# Fitting a minibinder to ribosomal protein mL49

This site on large ribosomal subunit protein mL49 from Piroplasmida poses a mixed chemical problem: a binder must cover hydrophobic side chains on helices and loops while accommodating the charged and polar groups among them.

Target sequence: MILRRPFSTLQRELAKSIQSKIDAIPFHINRTASGNLAVFVKYRHNNNLAYTYVQKVKGNRKILKQELQVLLGNCRIMDTRNAFVIQGNYKNLIVKYLKSIGF

Starting minibinder, 63 residues in three helices: QSMFEQILDYMGEVSDEDFRGILRRAMRRFEEAARGIHSPLVELFIFMEALLEELKREKRRQQ

Co-folded model of the target and the binder:
Amino acid sequence: MILRRPFSTLQRELAKSIQSKIDAIPFHINRTASGNLAVFVKYRHNNNLAYTYVQKVKGNRKILKQELQVLLGNCRIMDTRNAFVIQGNYKNLIVKYLKSIGF
Amino acid sequence: QSMFEQILDYMGEVSDEDFRGILRRAMRRFEEAARGIHSPLVELFIFMEALLEELKREKRRQQ
């Protein structure tokens, strides 16, 4: 059984700060009908090249693209009408990031 | 369970004194890992990773 303590002032203010930043995010990622984030990998060229897709982006797509460029380093991100497409296998990192900020 | 929800759970299991130490160590890890990064959301992600790791370390130390 986990013993829970009331938050201290410091803990409370930190939690509020984090929540405020999350609430201000100008984009949204819808989940698939199965409840999953629409982030998946396809392999091309006899499985020599991996491509990561990020779908179901709503709101300010430009900001999310910028965030992904920072998160993944100097990678090429193609913005199609229906997805971001990134060369490489970044599914686990992108999913971890998106979940961390509330999606 | 999101990373933020995990952080809240672990925070509720430590004293204010222990948390201040945890936060100080997390800030040091964050400053190193986020060097050169100028994106608030990526910084938040890196900070939350650092904080969660230090919270988990403290719980392991106390067991």

All structures and binding outcomes here are computed, not measured. Each variant is compared with its parent, the best design so far, and only improvements carry forward. Replacements are always in the binder.

## Leu23Ile and Leu44His

Problem: What happens when two leucines become isoleucine and histidine?

Solution: Leu23Ile with Leu44His is predicted to be strongly deleterious. Position 23 loses target Leu10. His44 still meets target Ile18 and Lys21, but its polar ring may suit their hydrocarbon portions poorly.

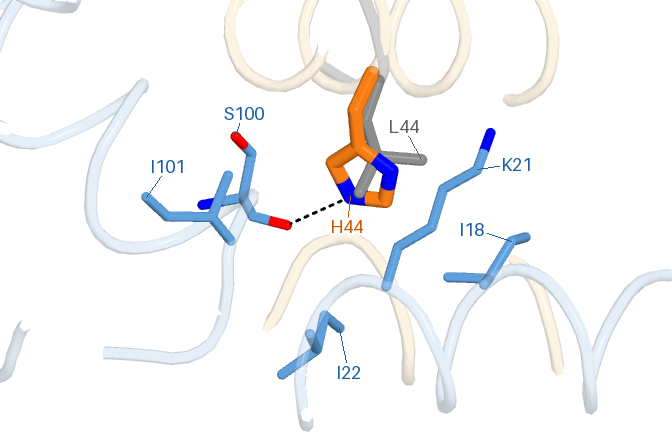
Leu44His, old side chain gray and new orange, with target residues including Ile18 and Lys21 in blue. Dashes in these pictures mark polar contacts in a single prediction; the text follows the consensus of the predictions, so the two can differ.

## Leu23Glu and Phe45Arg

Problem: How do charges fare at two hydrophobic positions?

Solution: Leu23Glu with Phe45Arg is predicted to weaken binding. Phe45 lies against target Leu71, Leu93, Lys96, Tyr97 and Ser100, whereas arginine keeps only Tyr97. Glu23 loses target Leu10, so both replacements appear to sacrifice nonpolar coverage.

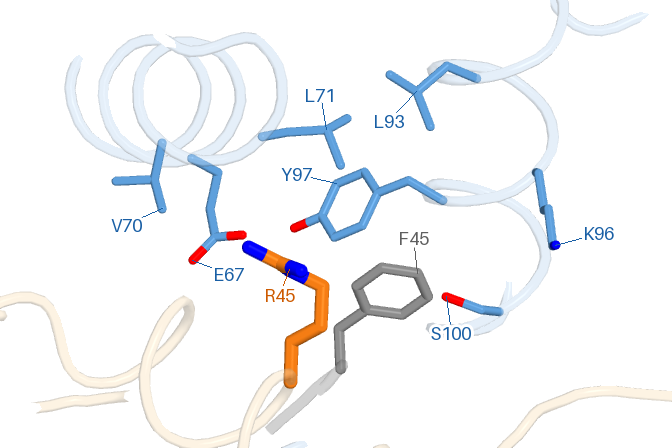
Phe45Arg with target Leu71, Leu93 and Tyr97.

## Phe4Gly and Glu49Arg

Problem: What follows from removing a ring and reversing a charge?

Solution: Phe4Gly with Glu49Arg is computed to be unfavorable. Glycine gives up the first helix's contacts with target Ala15, Ile18, Gln19 and Ile22 at this position, and positively charged arginine cannot keep the salt bridge to target Lys96.

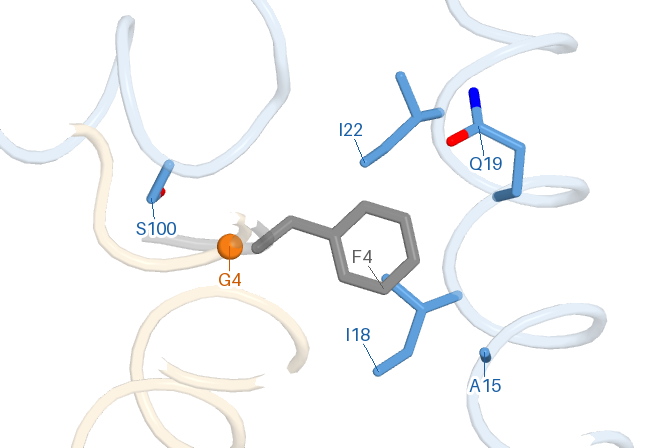
Phe4Gly with target Ala15, Ile18 and Ile22.

## Leu41His and Phe45Asn

Problem: How does a more polar third helix behave?

Solution: Leu41His with Phe45Asn is predicted to be deleterious. His41 loses target Phe27, and Asn45 loses target Leu71, Leu93 and Lys96. Asparagine's new hydrogen bond to target Ser100 apparently cannot repay the lost hydrophobic contact.

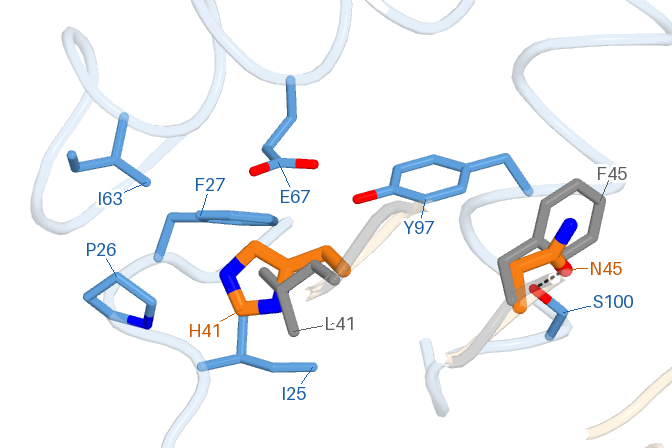
Leu41His and Phe45Asn with target Phe27, Tyr97 and Ser100.

## Asp9Glu and Ser15Asp

Problem: What do acidic replacements do near the target's N-terminal arginines?

Solution: Asp9Glu with Ser15Asp is predicted to be neutral. Asp15, in a loop, rests against target Arg5 without forming a salt bridge, and Glu9 finds no consistent partner.

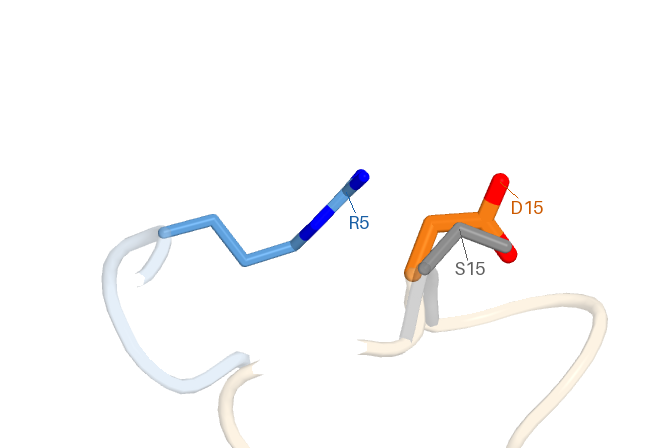
Ser15Asp with target Arg5.

## Leu41Gln and Glu49Asp

Problem: How does the third helix respond to an amide and a shorter acid?

Solution: Leu41Gln with Glu49Asp is computed to be unfavorable. Gln41 adds contacts with target Tyr97 and Ile101, but burying its amide may be costly. Asp49 keeps the salt bridge to target Lys96 while losing the accompanying packing.

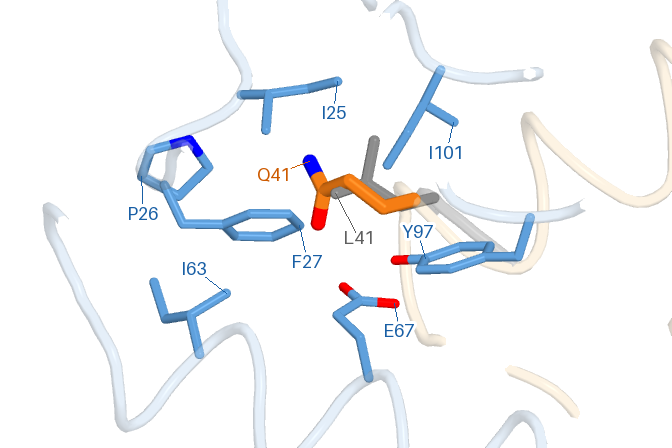
Leu41Gln with target Phe27, Tyr97 and Ile101.

## Phe19His and Ser39Tyr

Problem: What if one ring turns polar and a loop gains another?

Solution: Phe19His with Ser39Tyr is predicted to weaken binding greatly. Phe19 covers target Leu10, Gln11 and Leu14, a patch that histidine only grazes. Tyr39 reaches target Gln66 but forfeits serine's hydrogen bond to target Glu67. Either loss could matter.

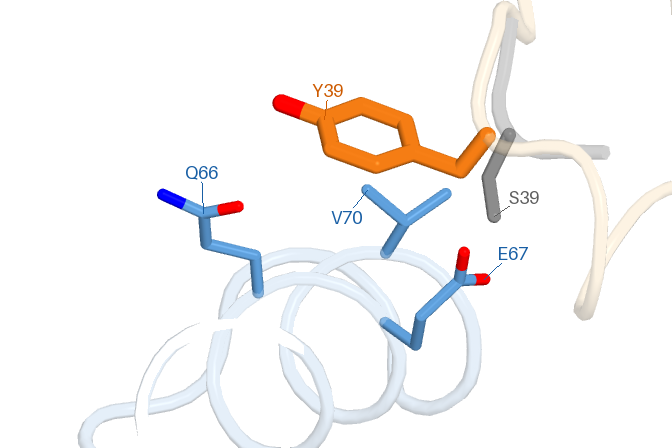
Ser39Tyr with target Gln66, Glu67 and Val70.

## Leu44Ser and Phe45Gln

Problem: What comes of making two neighbors polar?

Solution: The prediction for Leu44Ser with Phe45Gln is strongly unfavorable. Ser44 loses target Ile18, and Gln45 retains only target Tyr97 and Ser100. Binder Val42 also loses target Glu67 and Leu71, suggesting that the helix sits more loosely.

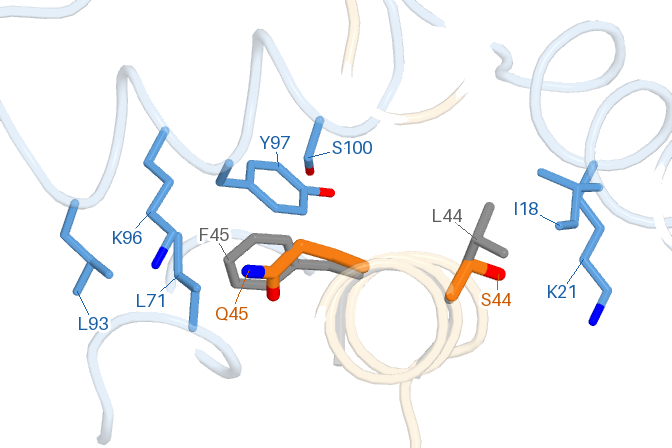
Leu44Ser and Phe45Gln with target Ile18, Leu71 and Tyr97.

## Ser2Trp and Asp9Tyr

Problem: What do aromatics near the binder's N-terminus change?

Solution: Ser2Trp with Asp9Tyr is computed to be neutral. Trp2 reaches target Ile22, Ile101 and Gly102, and Tyr9 meets target Arg4. These added contacts do not explain the unchanged outcome.

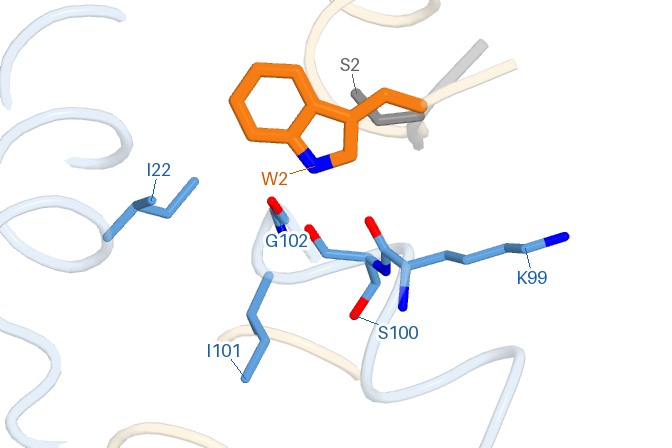
Ser2Trp with target Ile22, Ile101 and Gly102.

## Leu8Ile and Leu44Phe

Problem: Does shape matter when side chains stay hydrophobic?

Solution: Leu8Ile with Leu44Phe is predicted to be deleterious. Ile8 keeps target Phe7, and Phe44 adds target Ile22 and Ile101. However, binder Val42 and Phe45 lose packing against target Glu67 and Leu93, respectively, perhaps because the ring displaces their helix.

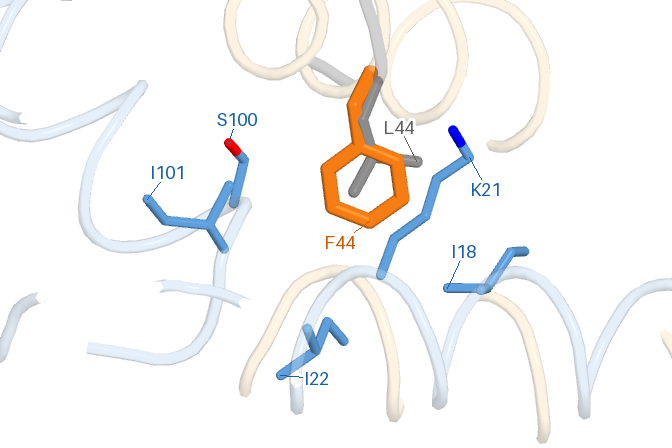
Leu44Phe with target Ile18, Ile22 and Ile101.

## Met48Lys and Glu49Asp

Problem: How does lysine fare beside a shortened acid?

Solution: Met48Lys with Glu49Asp is predicted to weaken binding. Lys48 hydrogen-bonds to the backbone of target Ser100, but its charge may be costly beside target Ile18. Asp49 again keeps only the salt bridge to target Lys96.

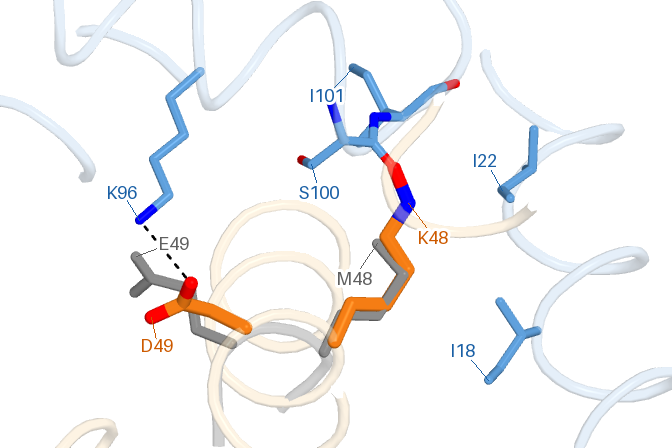
Met48Lys and Glu49Asp with target Ile18, Lys96 and Ser100.

## Gly12Ala and Val14Leu

Problem: What does extra carbon do where the first helix ends?

Solution: Gly12Ala with Val14Leu is predicted to be beneficial, giving a new parent. Gly12 offers a backbone hydrogen bond to target Arg5, while alanine contacts target Phe7 and may steady the helix. Binder position 14 only brushes target Gln11 in this model.

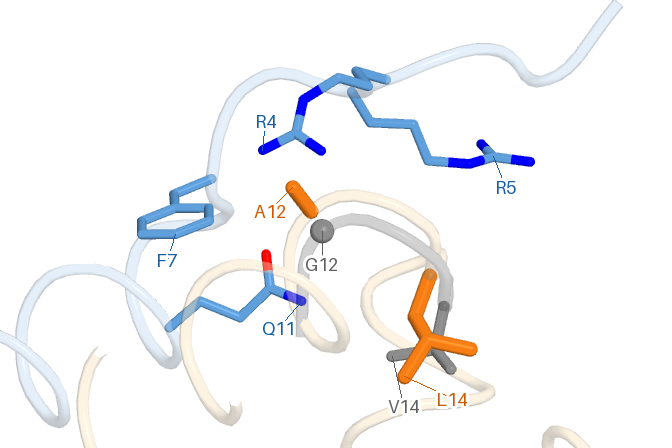
Gly12Ala and Val14Leu with target Arg5, Phe7 and Gln11.

## Asp16Glu and Phe45Met

Problem: What if an acid lengthens and a ring becomes a flexible chain?

Solution: Asp16Glu with Phe45Met is computed to be favorable, and both carry forward. Glu16 stays against target Ser8 without aspartate's hydrogen bond. Met45 remains hydrophobic but keeps only target Tyr97 and Ser100. Although binder Leu41 gains target Tyr97, the contacts do not readily explain the improvement.

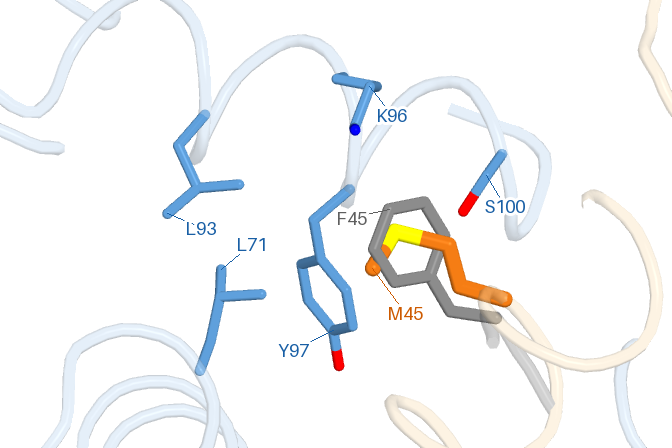
Phe45Met with target Leu71, Tyr97 and Ser100.

## Leu8Phe and Glu16Leu

Problem: How does added hydrophobic surface affect the fit to the target's N-terminal region?

Solution: Leu8Phe with Glu16Leu is predicted to be strongly deleterious. Phe8 keeps target Phe7. Leu16 gains target Leu10 as binder Arg20 loses it, so the new contact may simply displace an existing one. The size of the penalty remains unexplained.

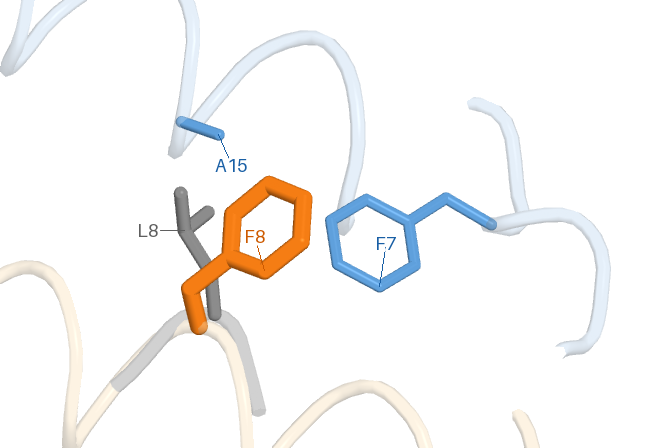
Leu8Phe with target Phe7 and Ala15.

## Met11Arg and Leu14Ser

Problem: What do polar residues do around the end of the first helix?

Solution: Met11Arg with Leu14Ser is predicted to weaken binding greatly. Both positions lose backbone hydrogen bonds to target Gln11 seen in the current parent. Binder Leu8 and Ala12 also lose target Phe7 and Arg5, respectively, suggesting that the segment shifts.

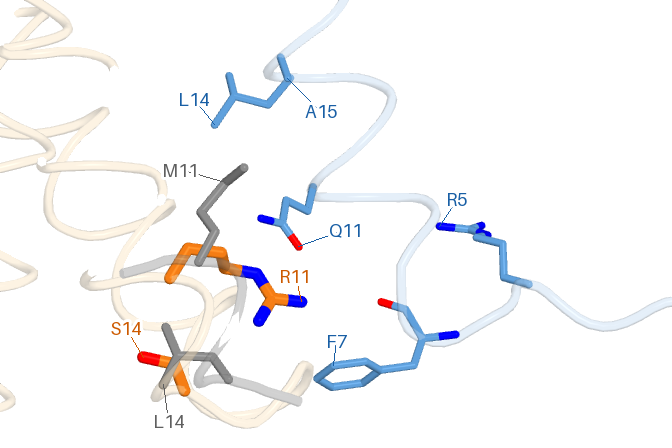
Met11Arg and Leu14Ser with target Arg5, Phe7 and Gln11.

## Glu16Arg and Leu41Tyr

Problem: What results from a charge reversal and a new ring?

Solution: Glu16Arg with Leu41Tyr is predicted to strengthen binding and becomes the parent. Arg16 keeps target Ser8. Tyr41 retains target Ile25, Phe27, Glu67 and Tyr97, adding Pro26 and a backbone hydrogen bond to Glu67. Its ring may fill this region better, though neither replacement is tested alone.

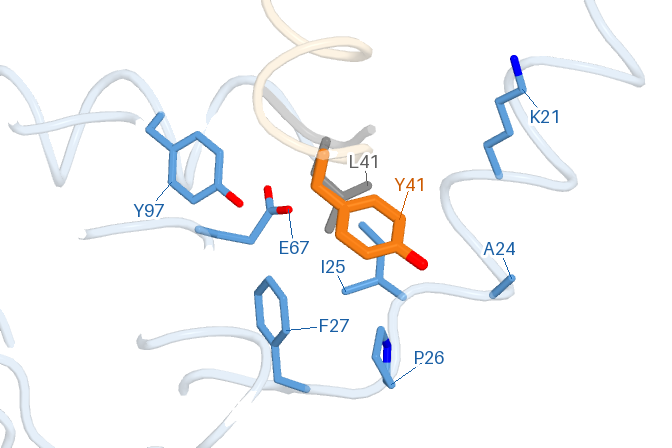
Leu41Tyr with target Pro26, Phe27 and Glu67.

## Arg20Leu and Leu23Phe

Problem: How does a more hydrophobic second helix perform?

Solution: The computed effect of Arg20Leu with Leu23Phe is neutral. Both positions largely let go of target Leu10, while Phe23 picks up target Leu14, possibly an even trade.

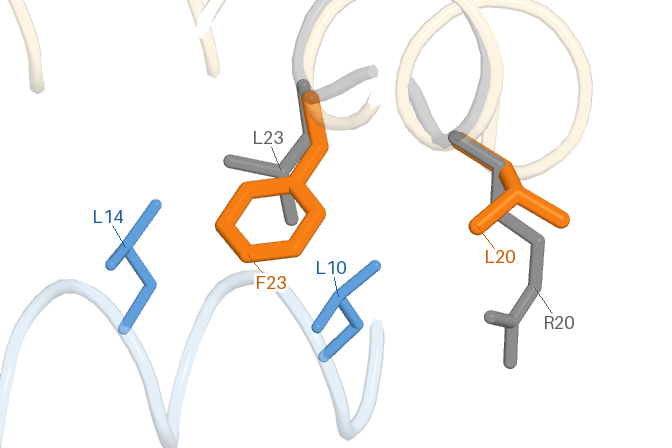
Arg20Leu and Leu23Phe with target Leu10 and Leu14.

## Phe4Leu and Ser39Gly

Problem: What happens when two contacting side chains shrink?

Solution: Phe4Leu with Ser39Gly is predicted to be neutral. Leu4 loses target Ala15 and Ile22 but holds Ile18 and Gln19, which may suffice. Gly39 drops the hydrogen bond to target Glu67, suggesting that this parent can spare it.

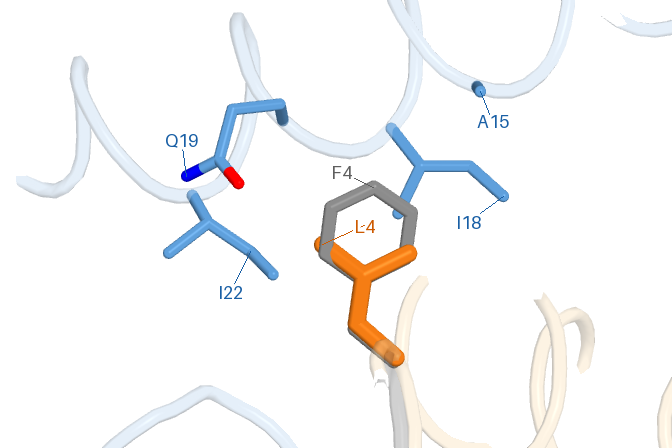
Phe4Leu with target Ile18 and Gln19.

## Leu8Trp and Met45Ser

Problem: What if one side chain grows while another shrinks?

Solution: Leu8Trp with Met45Ser is computed to be unfavorable. Trp8 reaches target Ala15 and Ile18, perhaps crowding binder Phe4, which loses target Ala15 and Gln19. Ser45 hydrogen-bonds to target Ser100 but offers little nonpolar surface.

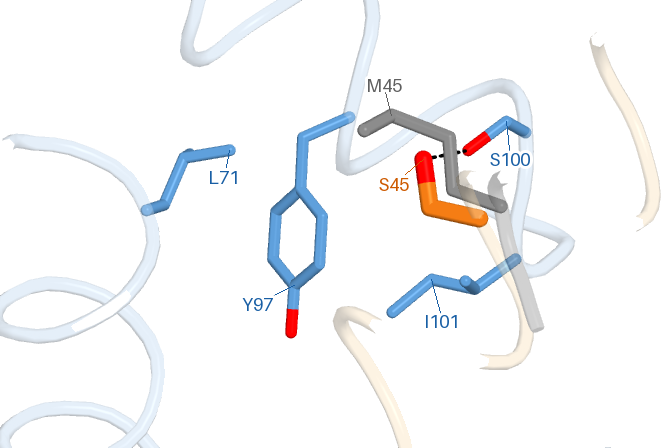
Met45Ser with target Tyr97 and Ser100.

## Gly12Ala, Val14Leu, Asp16Arg, Leu41Tyr and Phe45Met together

The best design carries these five replacements. Its interface is confidently modelled, and it is predicted to bind far better than the start.

Final sequence: QSMFEQILDYMAELSREDFRGILRRAMRRFEEAARGIHSPYVELMIFMEALLEELKREKRRQQ

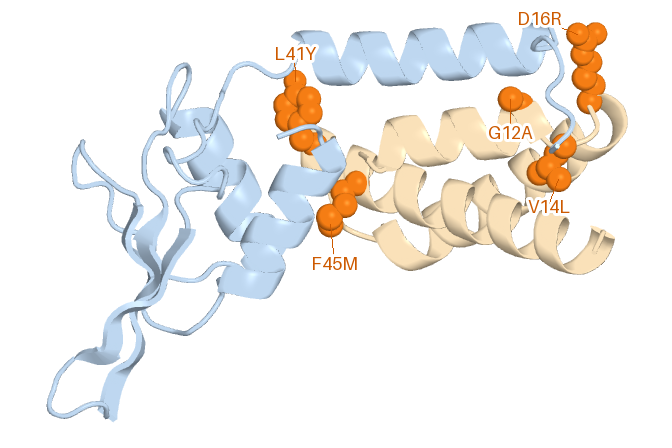
The final complex, target pale blue and binder pale orange, with side chains that differ from the start as orange spheres.

## What this target wants

Because replacements come in pairs, preferences at single positions are inferences. On the binder's third helix, the predictions favor tyrosine at 41 against target Ile25, Pro26 and Phe27, with hydrophobic Val42, Leu44, Met45 and Met48 alongside and Glu49 paired with target Lys96.

Elsewhere in the binder, they favor phenylalanine or leucine at 4, Leu8 and Met11 against target Phe7, and Ala12 together with Leu14. On the second helix, they favor a polar residue such as arginine at 16, with Phe19 and leucine or phenylalanine at 23 covering target Leu10 and Leu14.

The predictions disfavor variants with polar side chains at 19, 44, 45 or 48, histidine or glutamine at 41, aromatics at 8 or 44, or a shortened or reversed charge at 49. Extra contacts alone are a poor guide, especially when neighboring residues lose theirs.